# Mutating a minibinder against a Chromobacterium DUF1902 protein

The target was a DUF1902 domain-containing protein from Chromobacterium.

Target sequence: MKPFSVHAVRDAEAGVWVASSKDVRGLVAEASTREELVAKLKVRIPELLELNDQPLPEGEIRFRLKWEEVSTEVICD

Starting binder: MVYYIIRTSDGDKWVLQVDSDLNILKAFFNGSELPLDYDESFRFGNYSVARFYDRDYERWITFLLSLSGKSALFTE

Here is the predicted structure of the unmutated complex.
């Protein structure tokens, strides 16, 4: 069974990692460290799957994190 | 009108044209405007979150615009 895909991006200005997922509807999570984010995801993913009436996997819930740092430039008109 | 330039780790570039209410009016991916189908938006902490369906790449995409105006993030 494929793990749930989770995408974590760095917001360097805010000093946090922000996570979302195409597989877990409504998942958004934020934490200052990677370890803290993973701990939050372990709690949030099962909660959201239940709230969304998404199929719960038999056995363990697996997810795969992609960690990405992006850059932002802002241009005001 | 504010423009955000987001460069992802794989070298891709988004340019977002954003109004003063943080609505995304146009999105350009690597120089080409994409006709994104709006799905939903909501607040999450200090972000205005907007989700779209990208017909050209057949994927759901999410932009997070900080309420401070200083950062914009792209996720799938």
């Amino acid at each position: 069974m494929k793990p749930f895909s989770v995408h974590a991006v760095r917001d360097a200005e805010a000093g946090v990692w922000v996570a979302s997922s195409k597989d877990v509807r409504g998942l958004v999570a934020e934490a200052s460290t990677r370890e803290e984010l993973v701990a939050k995801l372990k709690v949030r993913i099962p909660e959201l799957l239940e709230l969304n009436d998404q199929p719960l996997p038999e056995g363990e819930i697996r997810f795969r994190l992609k960690w990405e740092e992006v850059s932002t430039e802002v241009i005001c008109d | 009108m504010v423009y955000y330039i987001i460069r992802t780790s794989d070298g891709d570039k988004w340019v977002l044209q954003v109004d003063s209410d943080l609505n995304i009016l146009k999105a350009f991916f690597n120089g080409s405007e994409l006709p994104l189908d709006y799905d939903e938006s909501f607040r999450f902490g200090n972000y205005s979150v907007a989700r779209f369906y990208d017909r050209d790449y057949e994927r759901w995409i999410t932009f997070l615009l900080s309420l401070s105006g200083k950062s914009a993030l792209f996720t799938e």

All structures and binding changes here were predicted by computer, and none was measured.

## Asn46Arg + Trp60Tyr + Phe74Met

In the starting binder, loop residue Asn46 and strand residue Trp60 had no steady hold on the target, while Phe74, on the last strand, only grazed the target's His7 and Val9. The triple mutant came out ahead in the prediction and became the working design.

Arg46 lay against the target's Ala14 and formed a salt bridge with its Glu30, while Tyr60 and Met74 engaged no more than their predecessors. The new charge pair was a plausible cause, though the mutations were not tested separately.

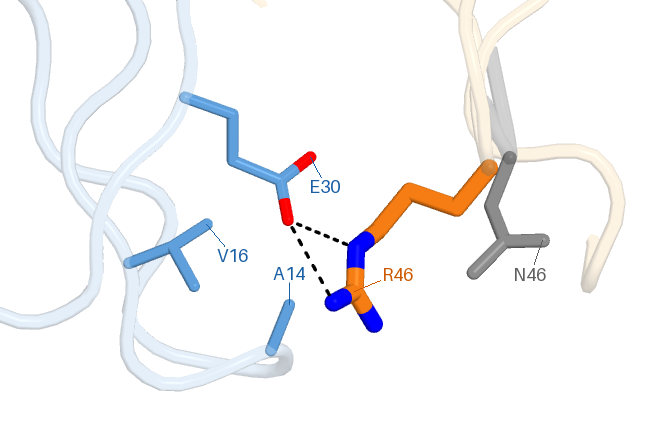
Asn46Arg near the target's Ala14, Val16 and Glu30, with the old side chain gray, the new one orange and target residues blue. The close-ups each come from a single predicted structure, whose polar contacts are dashed; the text counts only contacts that most of the models share.

## Leu64Ile

The binder's Leu64, on a strand, only brushed the target's Val18 and Val28. Isoleucine was predicted to strengthen binding and was carried forward.

Ile64 packed against Val18, suggesting that its branched shape fitted this hydrophobic spot better. The binder's Tyr4 also gained contact with target Thr72, and its Glu40 and Phe42 with target Gly26, although its Ser9 let go of target Glu68.

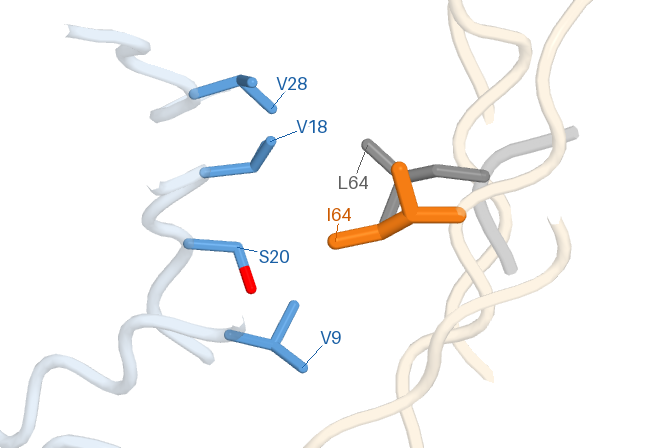
Leu64Ile with the target's Val9, Val18, Ser20 and Val28.

## Met1Trp + Ile6Leu + Tyr60Phe

The binder's terminal Met1 made a backbone hydrogen bond with target Asp77. Its first-strand Ile6 rested on target Val70, and its Tyr60 by now touched target Lys22. With these mutations the modelled interface deteriorated, so they were dropped.

Each new residue kept its partner, but Trp1 packed on Asp77 without the backbone bond, and binder Tyr4 lost target Thr72. A loosened strand pairing may have contributed, but no single mutation could be blamed.

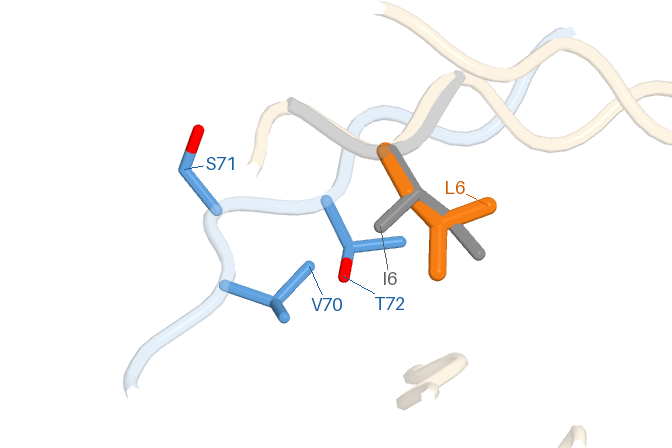
Ile6Leu beside the target's Val70, Ser71 and Thr72.

## Glu76Phe

Glu76, the binder's last residue, made only glancing contact with the target's His7 and Glu68. Phenylalanine was computed to be unfavorable and was not kept.

Phe76 hydrogen-bonded to His7 through its backbone, which needs no particular side chain, and its ring found nothing to pack on. Binder Glu40 also lost its bond to target Gly26. The hydrophobic bulk apparently earned nothing here.

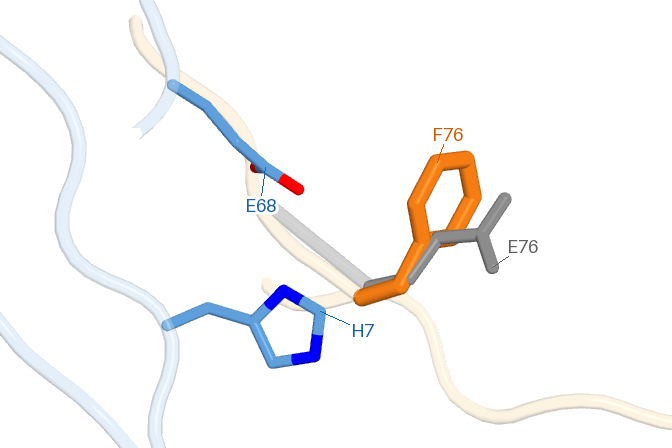
Glu76Phe with the target's His7 and Glu68.

## Phe44Glu

The binder's Phe44, a strand residue, lay across the target's Val28, Ala29 and Glu30. With glutamate in its place the modelled interface improved, and this mutant became the working design.

Glu44 touched only Val28, but its neighbors gained: binder Asp39 made a backbone hydrogen bond to target Arg25, Phe42 reached target Leu27, and Arg46 left target Ala14 to pack on Glu30. Removing the ring may have let this edge of the binder settle better.

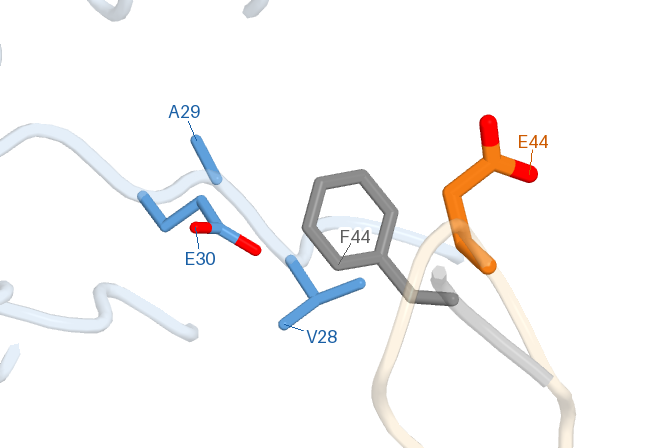
Phe44Glu next to the target's Val28, Ala29 and Glu30.

## Met74Glu

Met74, on the binder's last strand, skimmed the target's Val9, Glu68 and Val70. The glutamate mutant came out far behind in the prediction and was discarded.

Glu74 packed on the target's His7 and Ser20 and hydrogen-bonded to the serine. However, binder Thr75 lost target Val9, binder Glu76 lost its backbone bond to His7, and binder Arg51 came close to the like-charged target Arg25. The new charge seemed to pull the strand out of place.

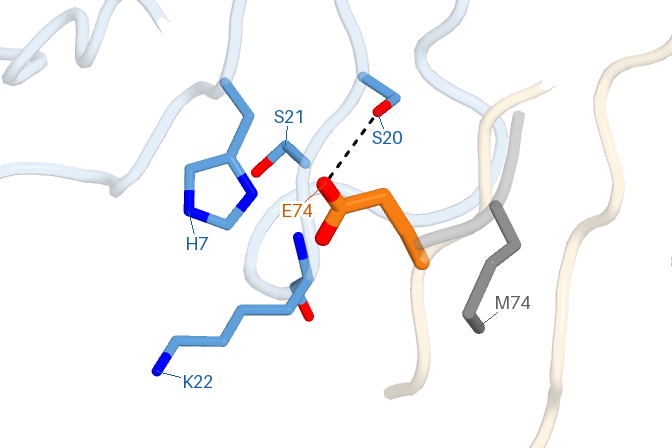
Met74Glu with the target's His7, Ser20, Ser21 and Lys22, the old binder laid onto the new pose.

## Arg46Asp

The binder's Arg46 packed against target Glu30 and formed a salt bridge with it. Reversing the charge was predicted to weaken binding, and arginine stayed.

Asp46 put a carboxylate beside that of Glu30, so repulsion probably replaced attraction. Binder Tyr47, next in the chain, also lost its packing on target Val28.

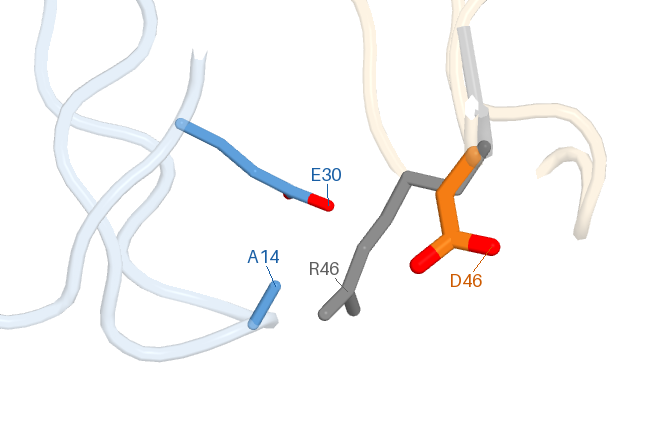
Arg46Asp near the target's Ala14 and Glu30.

## Met1Gln + Arg46His + Ala72Phe

The binder's Met1 and last-strand Ala72 made backbone hydrogen bonds to the target's Asp77 and Thr72, respectively, and its Arg46 paired with target Glu30. The combination was predicted to be strongly deleterious and was set aside.

Gln1 hardly reached Asp77, His46 offered Glu30 a hydrogen bond instead of a salt bridge, and Phe72 kept the backbone bond. Losing the positive charge could have mattered, as could the looser terminus or the added bulk.

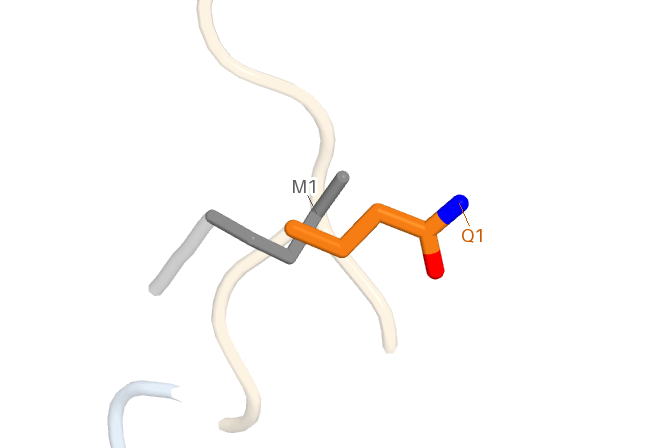
Met1Gln, with no target residue close enough to be drawn.

## Gly69Gln

Gly69, in a binder loop, had only marginal contact with target Val74. Glutamine was computed to be highly unfavorable, so glycine remained.

Gln69 packed on a different target residue, Ala14, while binder Asp39 lost both its backbone bond and its salt bridge to target Arg25. Glycine permits backbone angles that other residues resist, so replacing it may have reshaped the loop and shifted the pose.

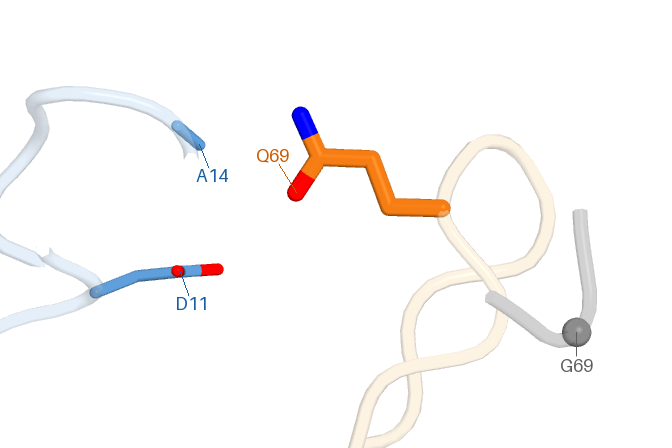
Gly69Gln with the target's Asp11 and Ala14, the old binder laid onto the new pose.

## Arg46Lys

This mutation replaced the binder arginine that was salt-bridged to target Glu30. Lysine was predicted to be about neutral, and the working design kept Arg46.

Lys46 made only slight contact with Glu30. Set beside the aspartate result, this suggested that a positive charge nearby mattered more than a closely formed salt bridge.

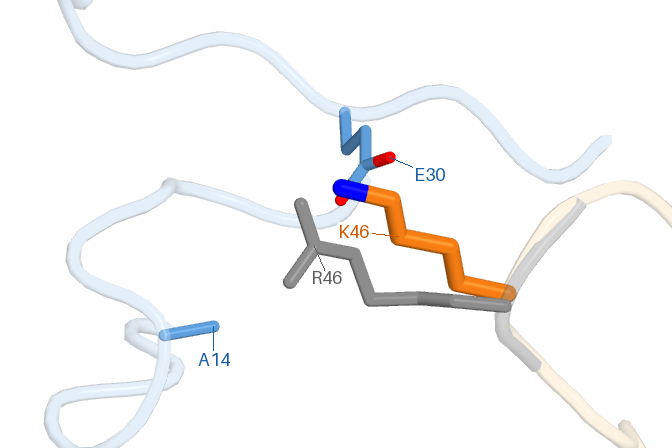
Arg46Lys near the target's Ala14 and Glu30.

## Glu40Gln

The binder's strand residue Glu40 packed on target Arg25, formed a salt bridge with it and hydrogen-bonded to the backbone of target Gly26. Glutamine came out behind in the prediction and was not adopted.

Gln40 kept the packing but neither polar interaction, and binder Asp39 lost its backbone bond to Arg25. Since the two side chains are nearly the same size, the negative charge was probably what counted.

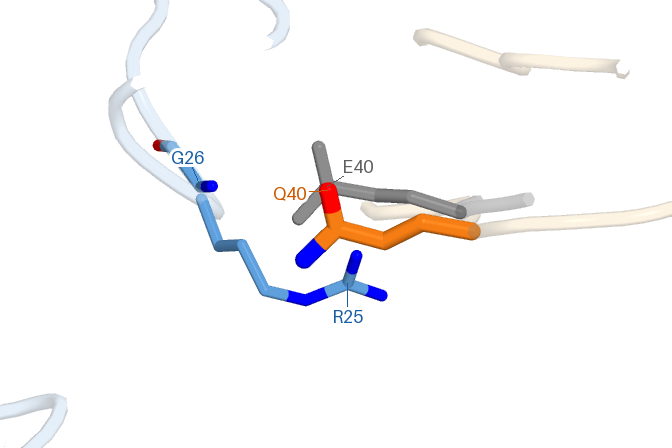
Glu40Gln with the target's Arg25 and Gly26.

## Glu40Lys + Phe42Ala + Arg46Lys

The binder's Glu40 and Arg46 paired with the target's Arg25 and Glu30, and between them its Phe42 covered target Gly26, Leu27 and Val28. The modelled interface deteriorated sharply, and the mutations were rejected.

Lys40 scarcely touched Arg25, binder Asp39 lost its bonds to that arginine, and Ala42 made no lasting contact. Lys46 formed a salt bridge with Glu30 and had been neutral alone, so the charge reversal, the missing ring or both were the likelier causes.

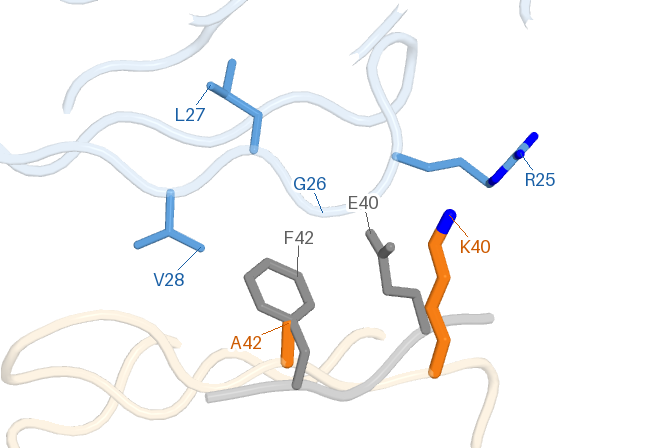
Phe42Ala and Glu40Lys with the target's Arg25, Gly26, Leu27 and Val28.

## Arg51Pro

Arg51, on a binder strand, hydrogen-bonded to the backbone of target Ser21 and lay against target Lys22. Proline was predicted to weaken binding greatly and was dropped.

Pro51 had no stable target contact, and the binder's Asp39 and Glu40 lost interactions with target Arg25. Besides lacking arginine's reach, proline has no backbone NH and may have distorted the strand.

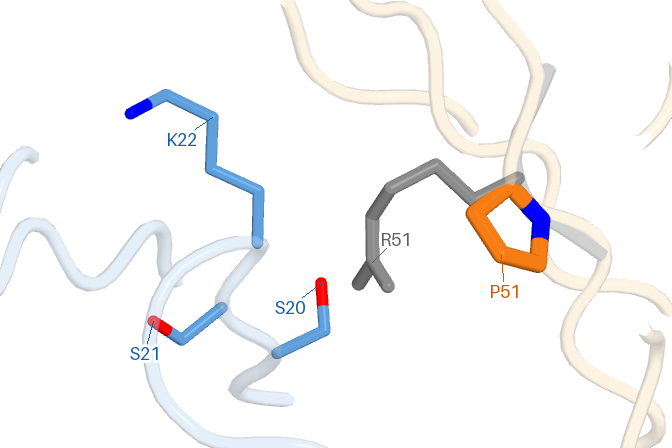
Arg51Pro near the target's Ser20, Ser21 and Lys22.

## Arg46Trp

Here the binder's Arg46, the partner of target Glu30, gave way to a large aromatic residue. The change was computed to be unfavorable and was not carried forward.

Trp46 only grazed Glu30, and binder Tyr47 slipped off target Val28. Lysine had made equally little contact at no predicted cost, which again pointed to charge, although tryptophan's bulk may also have interfered.

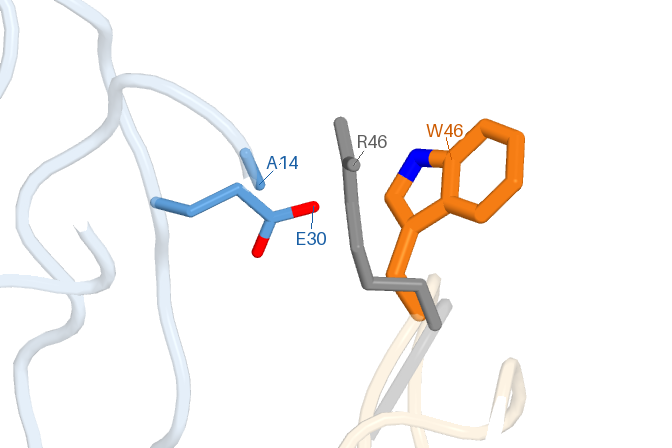
Arg46Trp near the target's Ala14 and Glu30.

## Ile64Gln

The binder's Ile64 sat against target Val18. The glutamine mutant fell far behind in the prediction, and isoleucine was retained.

The mutant could not be placed on the target with confidence, so its contacts could not be read. A polar amide would be expected to suit this hydrophobic spot poorly, and it might also have disturbed the binder's own packing.

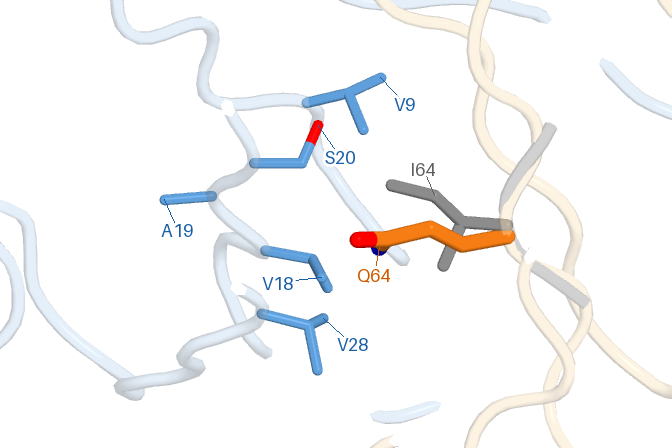
Ile64Gln with the target's Val9, Val18, Ala19, Ser20 and Val28, the mutant laid onto the earlier design's pose.

## Arg51Ile

Isoleucine replaced the binder arginine that reached the target's Ser21 backbone and Lys22. It was predicted to be deleterious, though less so than proline, and Arg51 stayed.

Ile51 did not engage the target steadily, and the binder's Asp39 and Glu40 lost hydrogen bonds to target Arg25 and Gly26. Isoleucine normally suits strands, so the loss of a long hydrogen-bond donor was the likely cost.

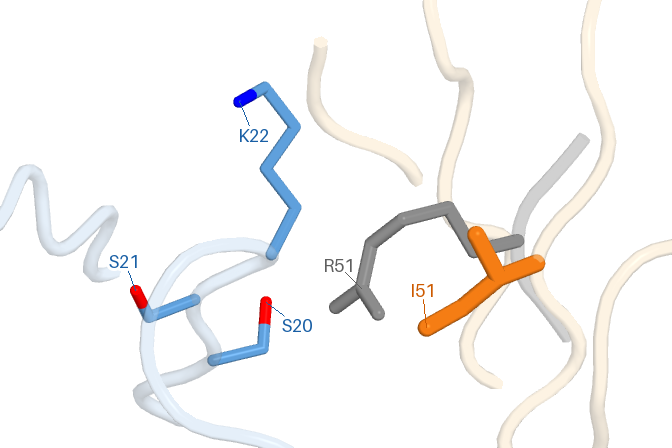
Arg51Ile near the target's Ser20, Ser21 and Lys22.

## Thr62Asn

Thr62, on the same binder strand as Ile64, lightly touched target Ser20. With asparagine the modelled interface deteriorated markedly, and the mutation was discarded.

Asn62 merely brushed the target's Ser20, Ser21 and Lys22, which did not explain so large a change. Farther away, binder Tyr4 and Ile5 lost target Thr72 and Ile75, respectively. Asparagine favors strands less than threonine does, so the binder's sheet may have suffered.

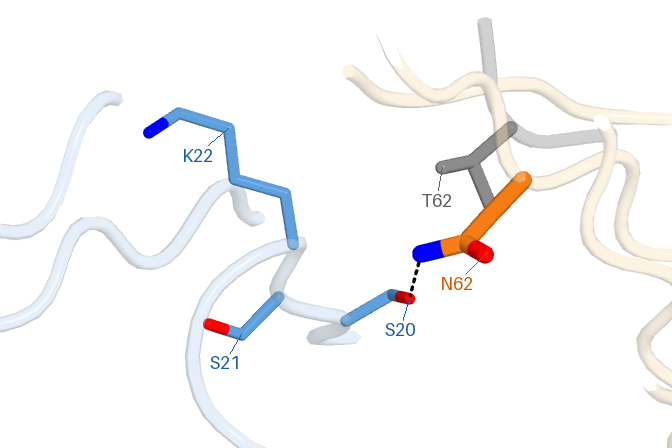
Thr62Asn beside the target's Ser20, Ser21 and Lys22.

## The resulting design and what the target wants

The best design carried Phe44Glu + Asn46Arg + Trp60Tyr + Leu64Ile + Phe74Met. It came out far ahead of the starting binder in the prediction, with a confidently modelled interface.

Final binder: MVYYIIRTSDGDKWVLQVDSDLNILKAFFNGSELPLDYDESFREGRYSVARFYDRDYERYITFILSLSGKSALMTE

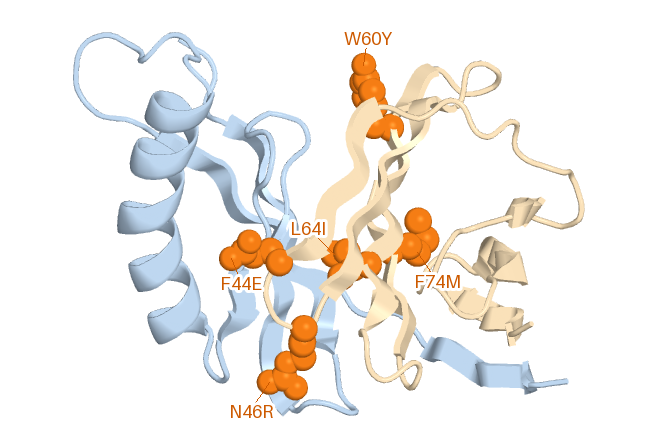
The whole final complex, with the target pale blue, the binder pale orange and side chains that differ from the start as orange spheres.

The predictions favored a binder that paired strands with the target, its Met1, Tyr3, Ile5 and Arg7 making backbone hydrogen bonds along the target's Ser71 to Asp77. Hydrophobic side chains covered the target's valines: Ile64 on Val18, Leu73 on Val9 and Val18, and Phe42, Tyr47 and Val49 on Val28. Of these binder positions, only 64 was tested alone, and isoleucine led there.

Around that patch, the predictions favored acidic binder residues at 39 and 40 facing target Arg25, arginine or lysine at 46 facing target Glu30, and arginine at 51 reaching the backbone of target Ser21. At binder position 44, glutamate was preferred to phenylalanine despite touching less.

The changes to avoid in the binder, by these predictions, were glutamine at 64, glutamate at 74, phenylalanine at 76, proline or isoleucine at 51, and loss of the charge at 40 or 46. Thr62 and Gly69 were also best left alone, since replacing either was computed to be very costly even though both hardly touched the target.